The target is a DUF4783 domain-containing protein from Marinilabiliaceae, with this sequence: MIFLLTPWWLLSQGVRQAPLPPQVVEAVRKGDVTRLTPYLNDKIELVLPGESGIFSKEQAHFILKNFFADNKVSSFQVLHYGTRQSATFAIGEYKCINEHYRIYFLVKTGKENRPLIHQIRIEKQE

The starting design is a nanobody: QVQLQESGGGLVQAGGSLRLSCAASGTTISKMYMGWYRQAPGKERELVAGISNKGNTVYADSVKSRFTISRDNAKNTVYLQMNSLKPEDTAVYYCAAFYARRYSTEYWGQGTQVTVSS

This is the structural model for those sequences.
Amino acid sequence: MIFLLTPWWLLSQGVRQAPLPPQVVEAVRKGDVTRLTPYLNDKIELVLPGESGIFSKEQAHFILKNFFADNKVSSFQVLHYGTRQSATFAIGEYKCINEHYRIYFLVKTGKENRPLIHQIRIEKQE
Amino acid sequence: QVQLQESGGGLVQAGGSLRLSCAASGTTISKMYMGWYRQAPGKERELVAGISNKGNTVYADSVKSRFTISRDNAKNTVYLQMNSLKPEDTAVYYCAAFYARRYSTEYWGQGTQVTVSS
Repeated sequence: MIFLLTPWWLLSQGVRQAPLPPQVVEAVRKGDVTRLTPYLNDKIELVLPGESGIFSKEQAHFILKNFFADNKVSSFQVLHYGTRQSATFAIGEYKCINEHYRIYFLVKTGKENRPLIHQIRIEKQE
Repeated sequence: QVQLQESGGGLVQAGGSLRLSCAASGTTISKMYMGWYRQAPGKERELVAGISNKGNTVYADSVKSRFTISRDNAKNTVYLQMNSLKPEDTAVYYCAAFYARRYSTEYWGQGTQVTVSS
């Protein structure tokens, strides 16, 4: 019958810039802070349950490693994203066995077109 | 003024053990994130082991099951027990501490050398 040559690239042309690097999404899905750390800005705002402030990348690595150890991920997916001016935010759903979290990311593109995370907010879901 | 003083480094043969100590003064460590970091020549500093303000511990994958971090609040001291040492563990080891809050100040020791010979 009729063979339709619909190029897959036509379906993807609506999104030139990914809101969250695939490597960040995969790092969170695995609870792997080492893979996440290269995407952290040198100073990053963290807002977690019970812990909030502006931290160095090294401090943020430690804090996030602790969070992932205490909250072993079962699934993570990006729910929404949007771009405002030169920044992109993303909202993901982070599920553990007995807890659900919503994680917000603020990403800005640096001088070398490298996306860097400037803020991570983690909120418990009811 | 907060001070962190490392001790316990030295030269040891592969397969051997060392115990590092980090004595703190000028603050109470029970409310801080305390960690051991290491830096080998030409490499970035990495978190080796950490203990949170709530007592939870984390480890780098390369040292898991061989290293144990612990805290003695009565002595205001954090320890790193290093077993089954490998040449790859050779580095300067630093103790670091901070509070996880709005204006977090990092405190670092001066470091202690650990050298593992084959």

Residues are numbered sequentially along each chain, without an antibody numbering scheme. Every structure and every verdict on binding here comes from computational prediction, not measurement.

The nanobody sits against a target helix and the neighbouring strands. Its Y33 and F98 both pack against the target's F62 and I63, while L47, V58 and W108 line the helix. In CDR3, A100 and S104 rest on target F55, R102 pairs backbones with target S52, and E106 hydrogen-bonds to target S56. Each trial alters the working design, the best one so far, and is compared with it.

The first trial makes F98->L, and predicted binding deteriorates sharply. F98, in CDR3, lays its ring against the target's Q59, F62 and I63. Leucine is also hydrophobic, but it is smaller and has no flat face, so it probably fills this space poorly. The variant cannot be placed on the target with confidence, and F98 stays.

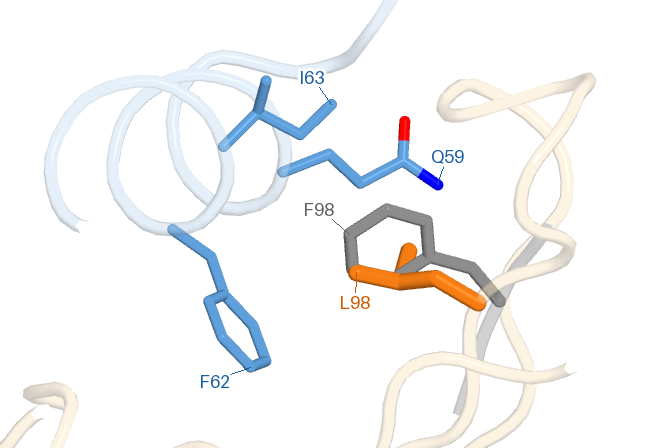
F98->L laid onto the earlier design's pose, with the old side chain gray, the new one orange and target Q59, F62 and I63 blue. Throughout, dashed lines are the polar contacts of just the one model drawn; the discussion ignores those that don't recur across predictions.

Next comes Y33->I, which is predicted to be very harmful to binding. This CDR1 tyrosine hydrogen-bonds to target E51 and packs against E51, F62 and I63. Isoleucine offers neither the hydroxyl nor the broad ring, and no reliable pose emerges. Being hydrophobic is apparently not enough here.

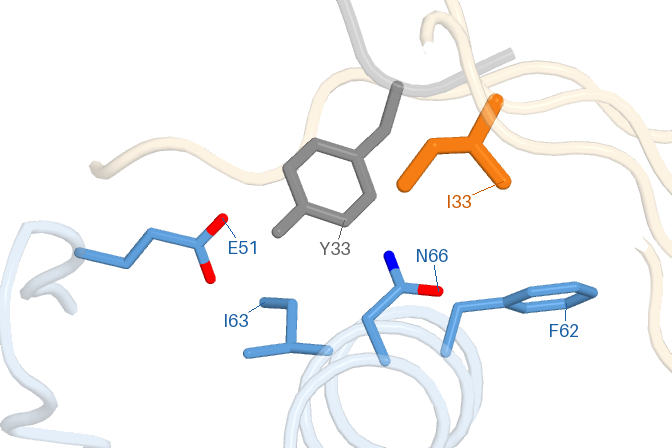
Y33->I beside target E51, F62, I63 and N66.

For modelled binding, N56->S in CDR2 is beneficial. The shorter serine keeps the hydrogen bond that asparagine makes to target D70, and the binder's V58 gains contact with target N66. A smaller side chain may let this edge settle closer to the helix. The variant becomes the working design.

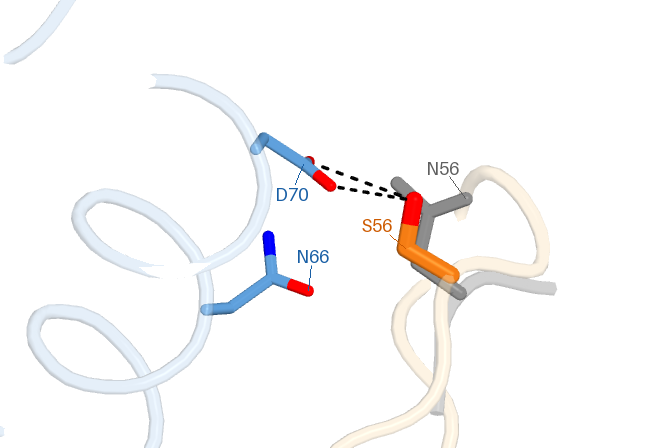
N56->S with target N66 and D70.

Once M34->N is introduced, the nanobody is predicted to bind neither more tightly nor more weakly. Either side chain at this CDR1 position only grazes target F62, which may be why the change in polarity matters so little. M34 is retained.

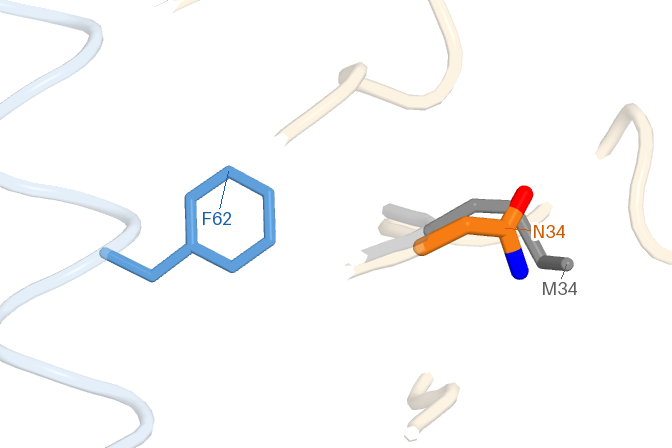
M34->N near target F62.

If we introduce S52->D/F98->H, we see far looser predicted binding. The binder's S52, in CDR2, only brushes target N66, whereas F98 is well packed against Q59, F62 and I63. Histidine puts a smaller, polar ring on that largely hydrophobic patch, and aspartate adds charge near an already acidic surface. No trustworthy pose remains, and either substitution could be responsible.

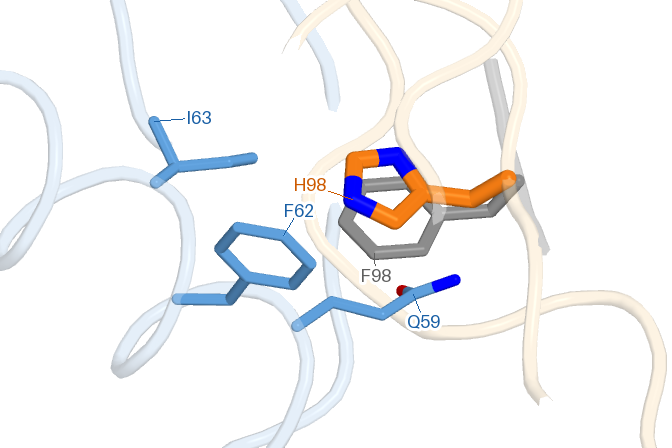
F98->H laid onto the earlier design's pose, with target Q59, F62 and I63.

With Y33->S, the prediction is for probably much looser binding than the working design's. Serine has a hydroxyl, but is too short to reproduce tyrosine's reach to target E51 or its cover over F62 and I63. As with isoleucine, the model finds no convincing placement, suggesting that the large ring matters.

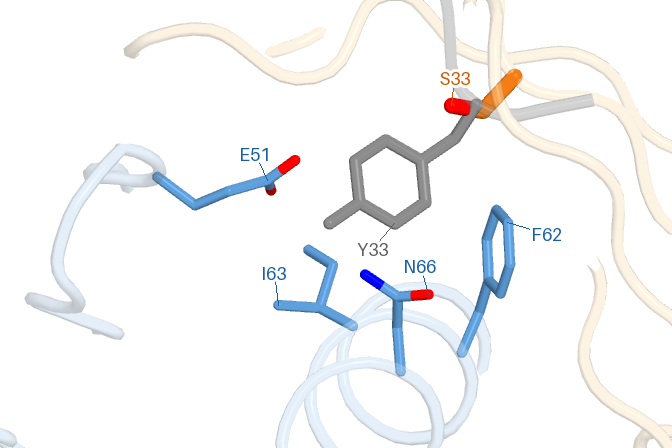
Y33->S with target E51, F62, I63 and N66.

After K31->G, predicted binding remains comparable. Neither residue at this CDR1 position makes lasting contact with the target, so removing the lysine takes nothing obvious from the interface. The working design is unchanged.

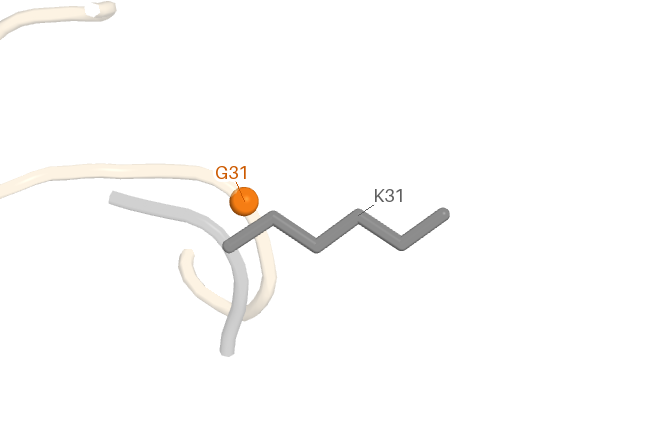
K31->G, with no target residue close enough to be drawn.

The CDR3 pair R101->V/S104->H is computed to be severely harmful. Position 101 only skims the target with either residue. S104 packs on target F55 and, in the working design, hydrogen-bonds to Q59, whereas histidine lies against I54 instead. The binder's A100 also leaves F55, though it gains a backbone bond to target S52. The loop seems to shift off F55, but we cannot assign that to one substitution.

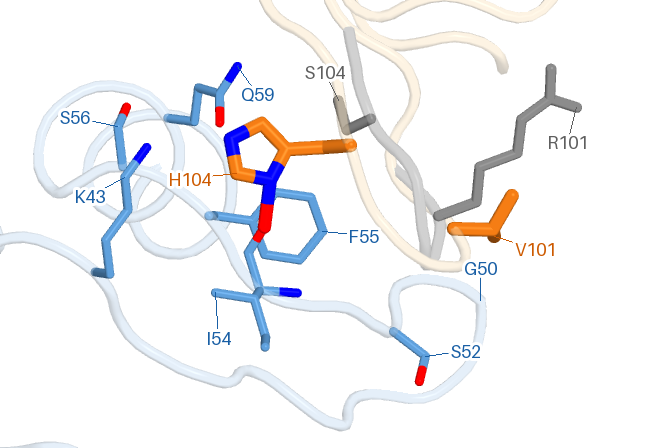
R101->V/S104->H among target residues including S52, I54, F55 and Q59.

In the prediction, G50->W is strongly detrimental. The binder's G50, in CDR2, lies just within touching distance of target F62. Tryptophan might look like a way to add packing, but the variant has no dependable pose. Most likely there is no room for a side chain here.

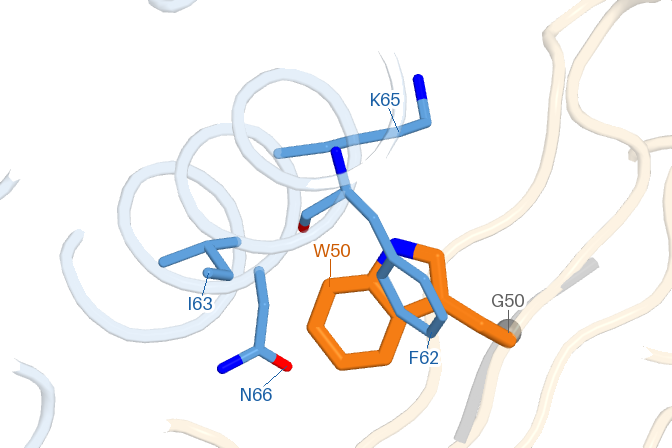
G50->W laid onto the earlier design's pose, with target F62, I63, K65 and N66.

Once Y33->W/R102->Y is introduced, the nanobody becomes a tighter binder in the model. W33 gives up the hydrogen bond to target E51, but its larger ring packs on E51, F62 and I63 and extends to N66. Y102 keeps the backbone pairing with target S52, while its ring lies on S52 and G53 and it hydrogen-bonds to E45. A glycine leaves the strand's surface open, which suits a flat aromatic partner.

Elsewhere, the binder's framework Y37 now packs on target E58 and hydrogen-bonds to its backbone, and A100 pairs backbones with target S52. The binder's S56 loses its bond to D70, and S104 lets go of F55 and Q59. The added packing plausibly outweighs those losses, though the two substitutions share the credit. Both enter the working design.

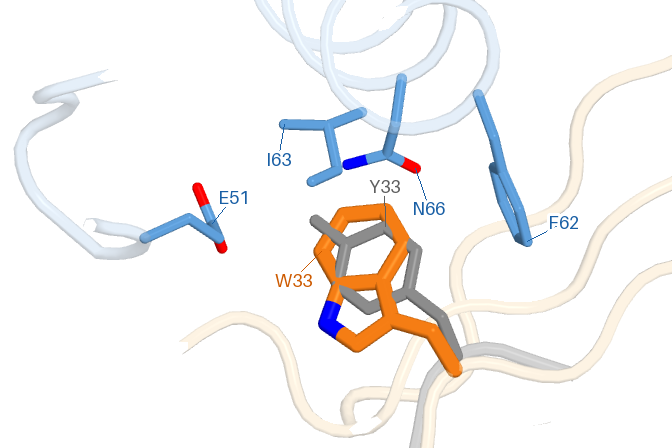
Y33->W against target E51, F62, I63 and N66.

If we introduce K54->R in CDR2, predicted binding holds steady. Lysine has no stable contact, while arginine forms a salt bridge with target E51, and the binder's S56 gains a hydrogen bond to N66. Exposed polar pairs compete with water, which may explain why these bring no clear benefit. K54 stays.

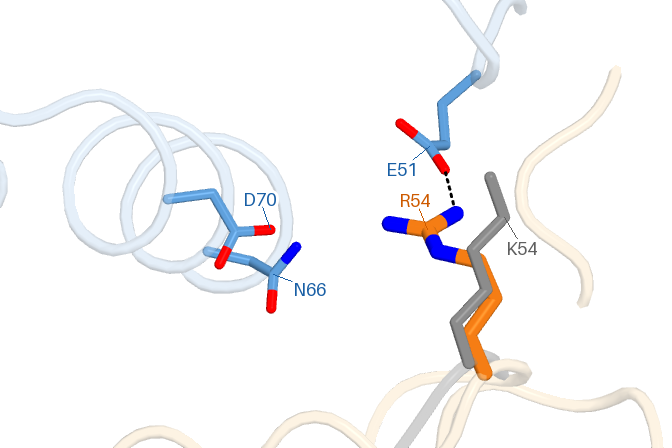
K54->R with target E51, N66 and D70.

With I29->V/W33->Y, modelled binding is probably looser than the working design's. Position 29, in CDR1, makes no lasting contact either way. Tyrosine packs against the same target residues as tryptophan and restores the bond to E51. The binder's S56 and S104 recover contacts with D70 and F55, but Y37 leaves target E58 and L47 leaves H61. Position 33 is the likelier cause, although an indirect effect of V29 is possible.

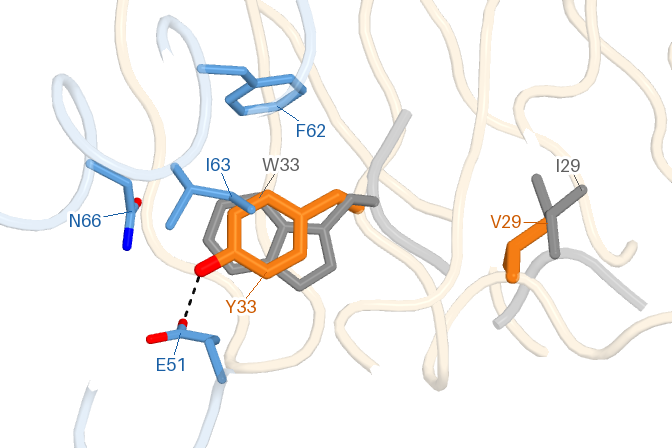
I29->V/W33->Y, with target E51, F62, I63 and N66.

After G50->S, predicted binding deteriorates steeply. Even this small side chain, in place of the binder glycine next to target F62, leaves no credible pose. Taken with the tryptophan result, this suggests that the position needs glycine, either for clearance or for its backbone freedom.

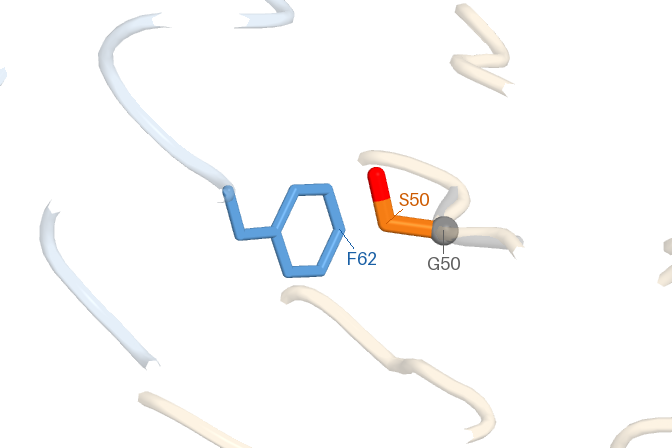
G50->S laid onto the earlier design's pose, beside target F62.

For predicted binding, M34->V/R101->G is inconsequential. Valine grazes target F62 as methionine does. G101 trades arginine's glancing contacts with the target strand for a backbone hydrogen bond to I54, and the binder's N53 gains a bond to E51. Meanwhile, Y37 loses target E58 and A100 loses its pairing with target S52. The gains and losses may cancel, and neither substitution is kept.

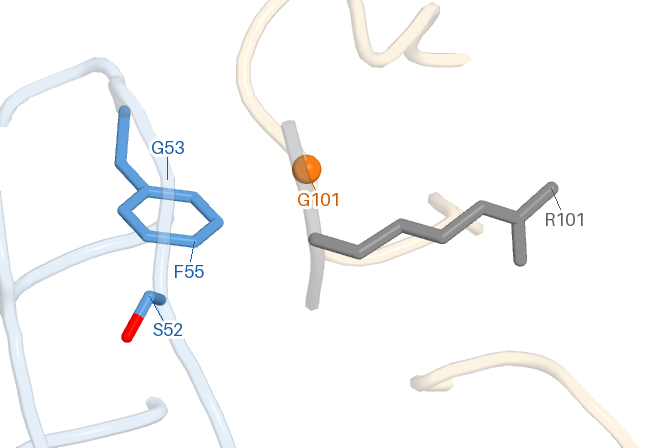
R101->G with target S52, G53 and F55.

The combination W33->Y/E106->D is detrimental to computed binding. Aspartate preserves glutamate's hydrogen bonds to target S56 and Q59 and its packing on Q59. Tyrosine bonds to target E51, but its packing shrinks to F62 and I63. The binder's F98 also loses F55, and Y37 loses E58. The contacts point more toward position 33 than 106, without separating them.

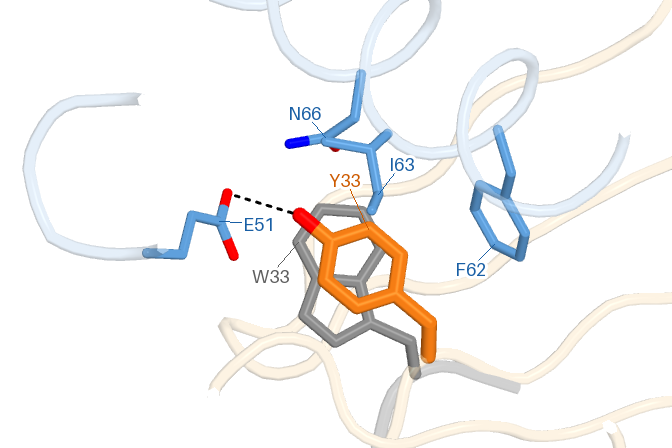
W33->Y beside target E51, F62, I63 and N66.

Once W33->Y/T105->I is introduced, the nanobody is predicted to be a weaker binder. I105, in CDR3, merely brushes target Q59, where threonine has no steady contact. Y33 bonds to E51 but does not reach N66. Binder S56 and S104 regain D70 and F55, while Y37 loses E58 and A100 its backbone bond to target S52. Every return to tyrosine has fared worse, which argues for tryptophan, though each came with another substitution.

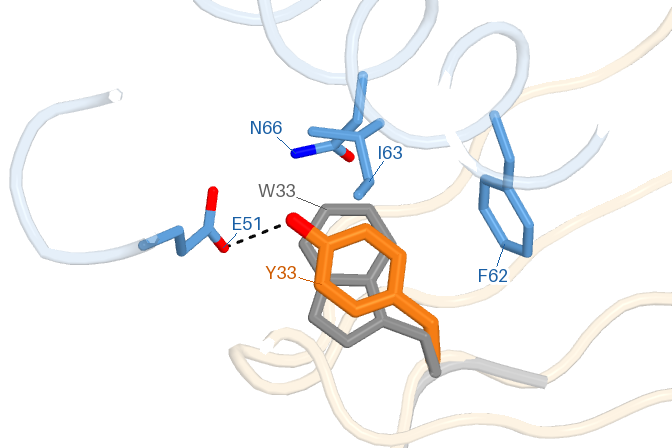
W33->Y with target E51, F62, I63 and N66.

If we introduce Y102->L/E106->Q, we see much looser predicted binding. Leucine cannot supply tyrosine's hydrogen bond to target E45 or its flat face over S52 and G53. Glutamine removes the charge from a side chain that hydrogen-bonds to target S56 and Q59. No pose is found with confidence, so the loss may stem from either change or both.

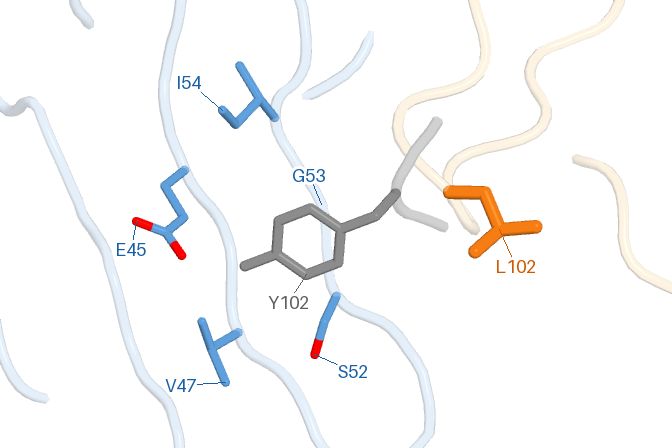
Y102->L with target E45, V47, S52, G53 and I54.

The best design overall carries Y33->W/N56->S/R102->Y. It has a confidently modelled interface and is predicted to bind far better than the starting design.

Its sequence is: QVQLQESGGGLVQAGGSLRLSCAASGTTISKMWMGWYRQAPGKERELVAGISNKGSTVYADSVKSRFTISRDNAKNTVYLQMNSLKPEDTAVYYCAAFYARYYSTEYWGQGTQVTVSS

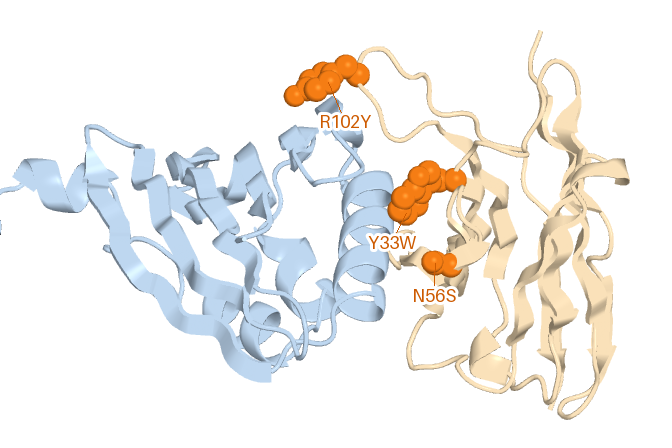
The final complex, with the target pale blue, the binder pale orange and the side chains that differ from the start shown as orange spheres.

The predictions favor large aromatic side chains over the target's F62 and I63: phenylalanine at binder position 98 and tryptophan at 33, with glycine beside them at 50. The binder's L47 and V58 extend the hydrophobic contact along the helix, and serine is preferred to asparagine at 56. Its framework residues Y37, R45 and W108 meet target E58, with R45 forming a salt bridge.

Along the target strand, the favored CDR3 pairs its backbone with S52 through A100 and Y102, and lays the tyrosine over G53 toward E45. At 106 it keeps glutamate, which accepts hydrogen bonds from target S56 and Q59. The evidence for 102 and 106 comes only from paired substitutions.

The changes to avoid, by these predictions, are smaller or non-aromatic residues at binder positions 33 and 98, and side chains at 50, even small ones. The pairs R101->V/S104->H and Y102->L/E106->Q are also strongly disfavored. Positions 31, 34 and 54 tolerate the substitutions tried but offer no predicted gain, even when a new salt bridge forms.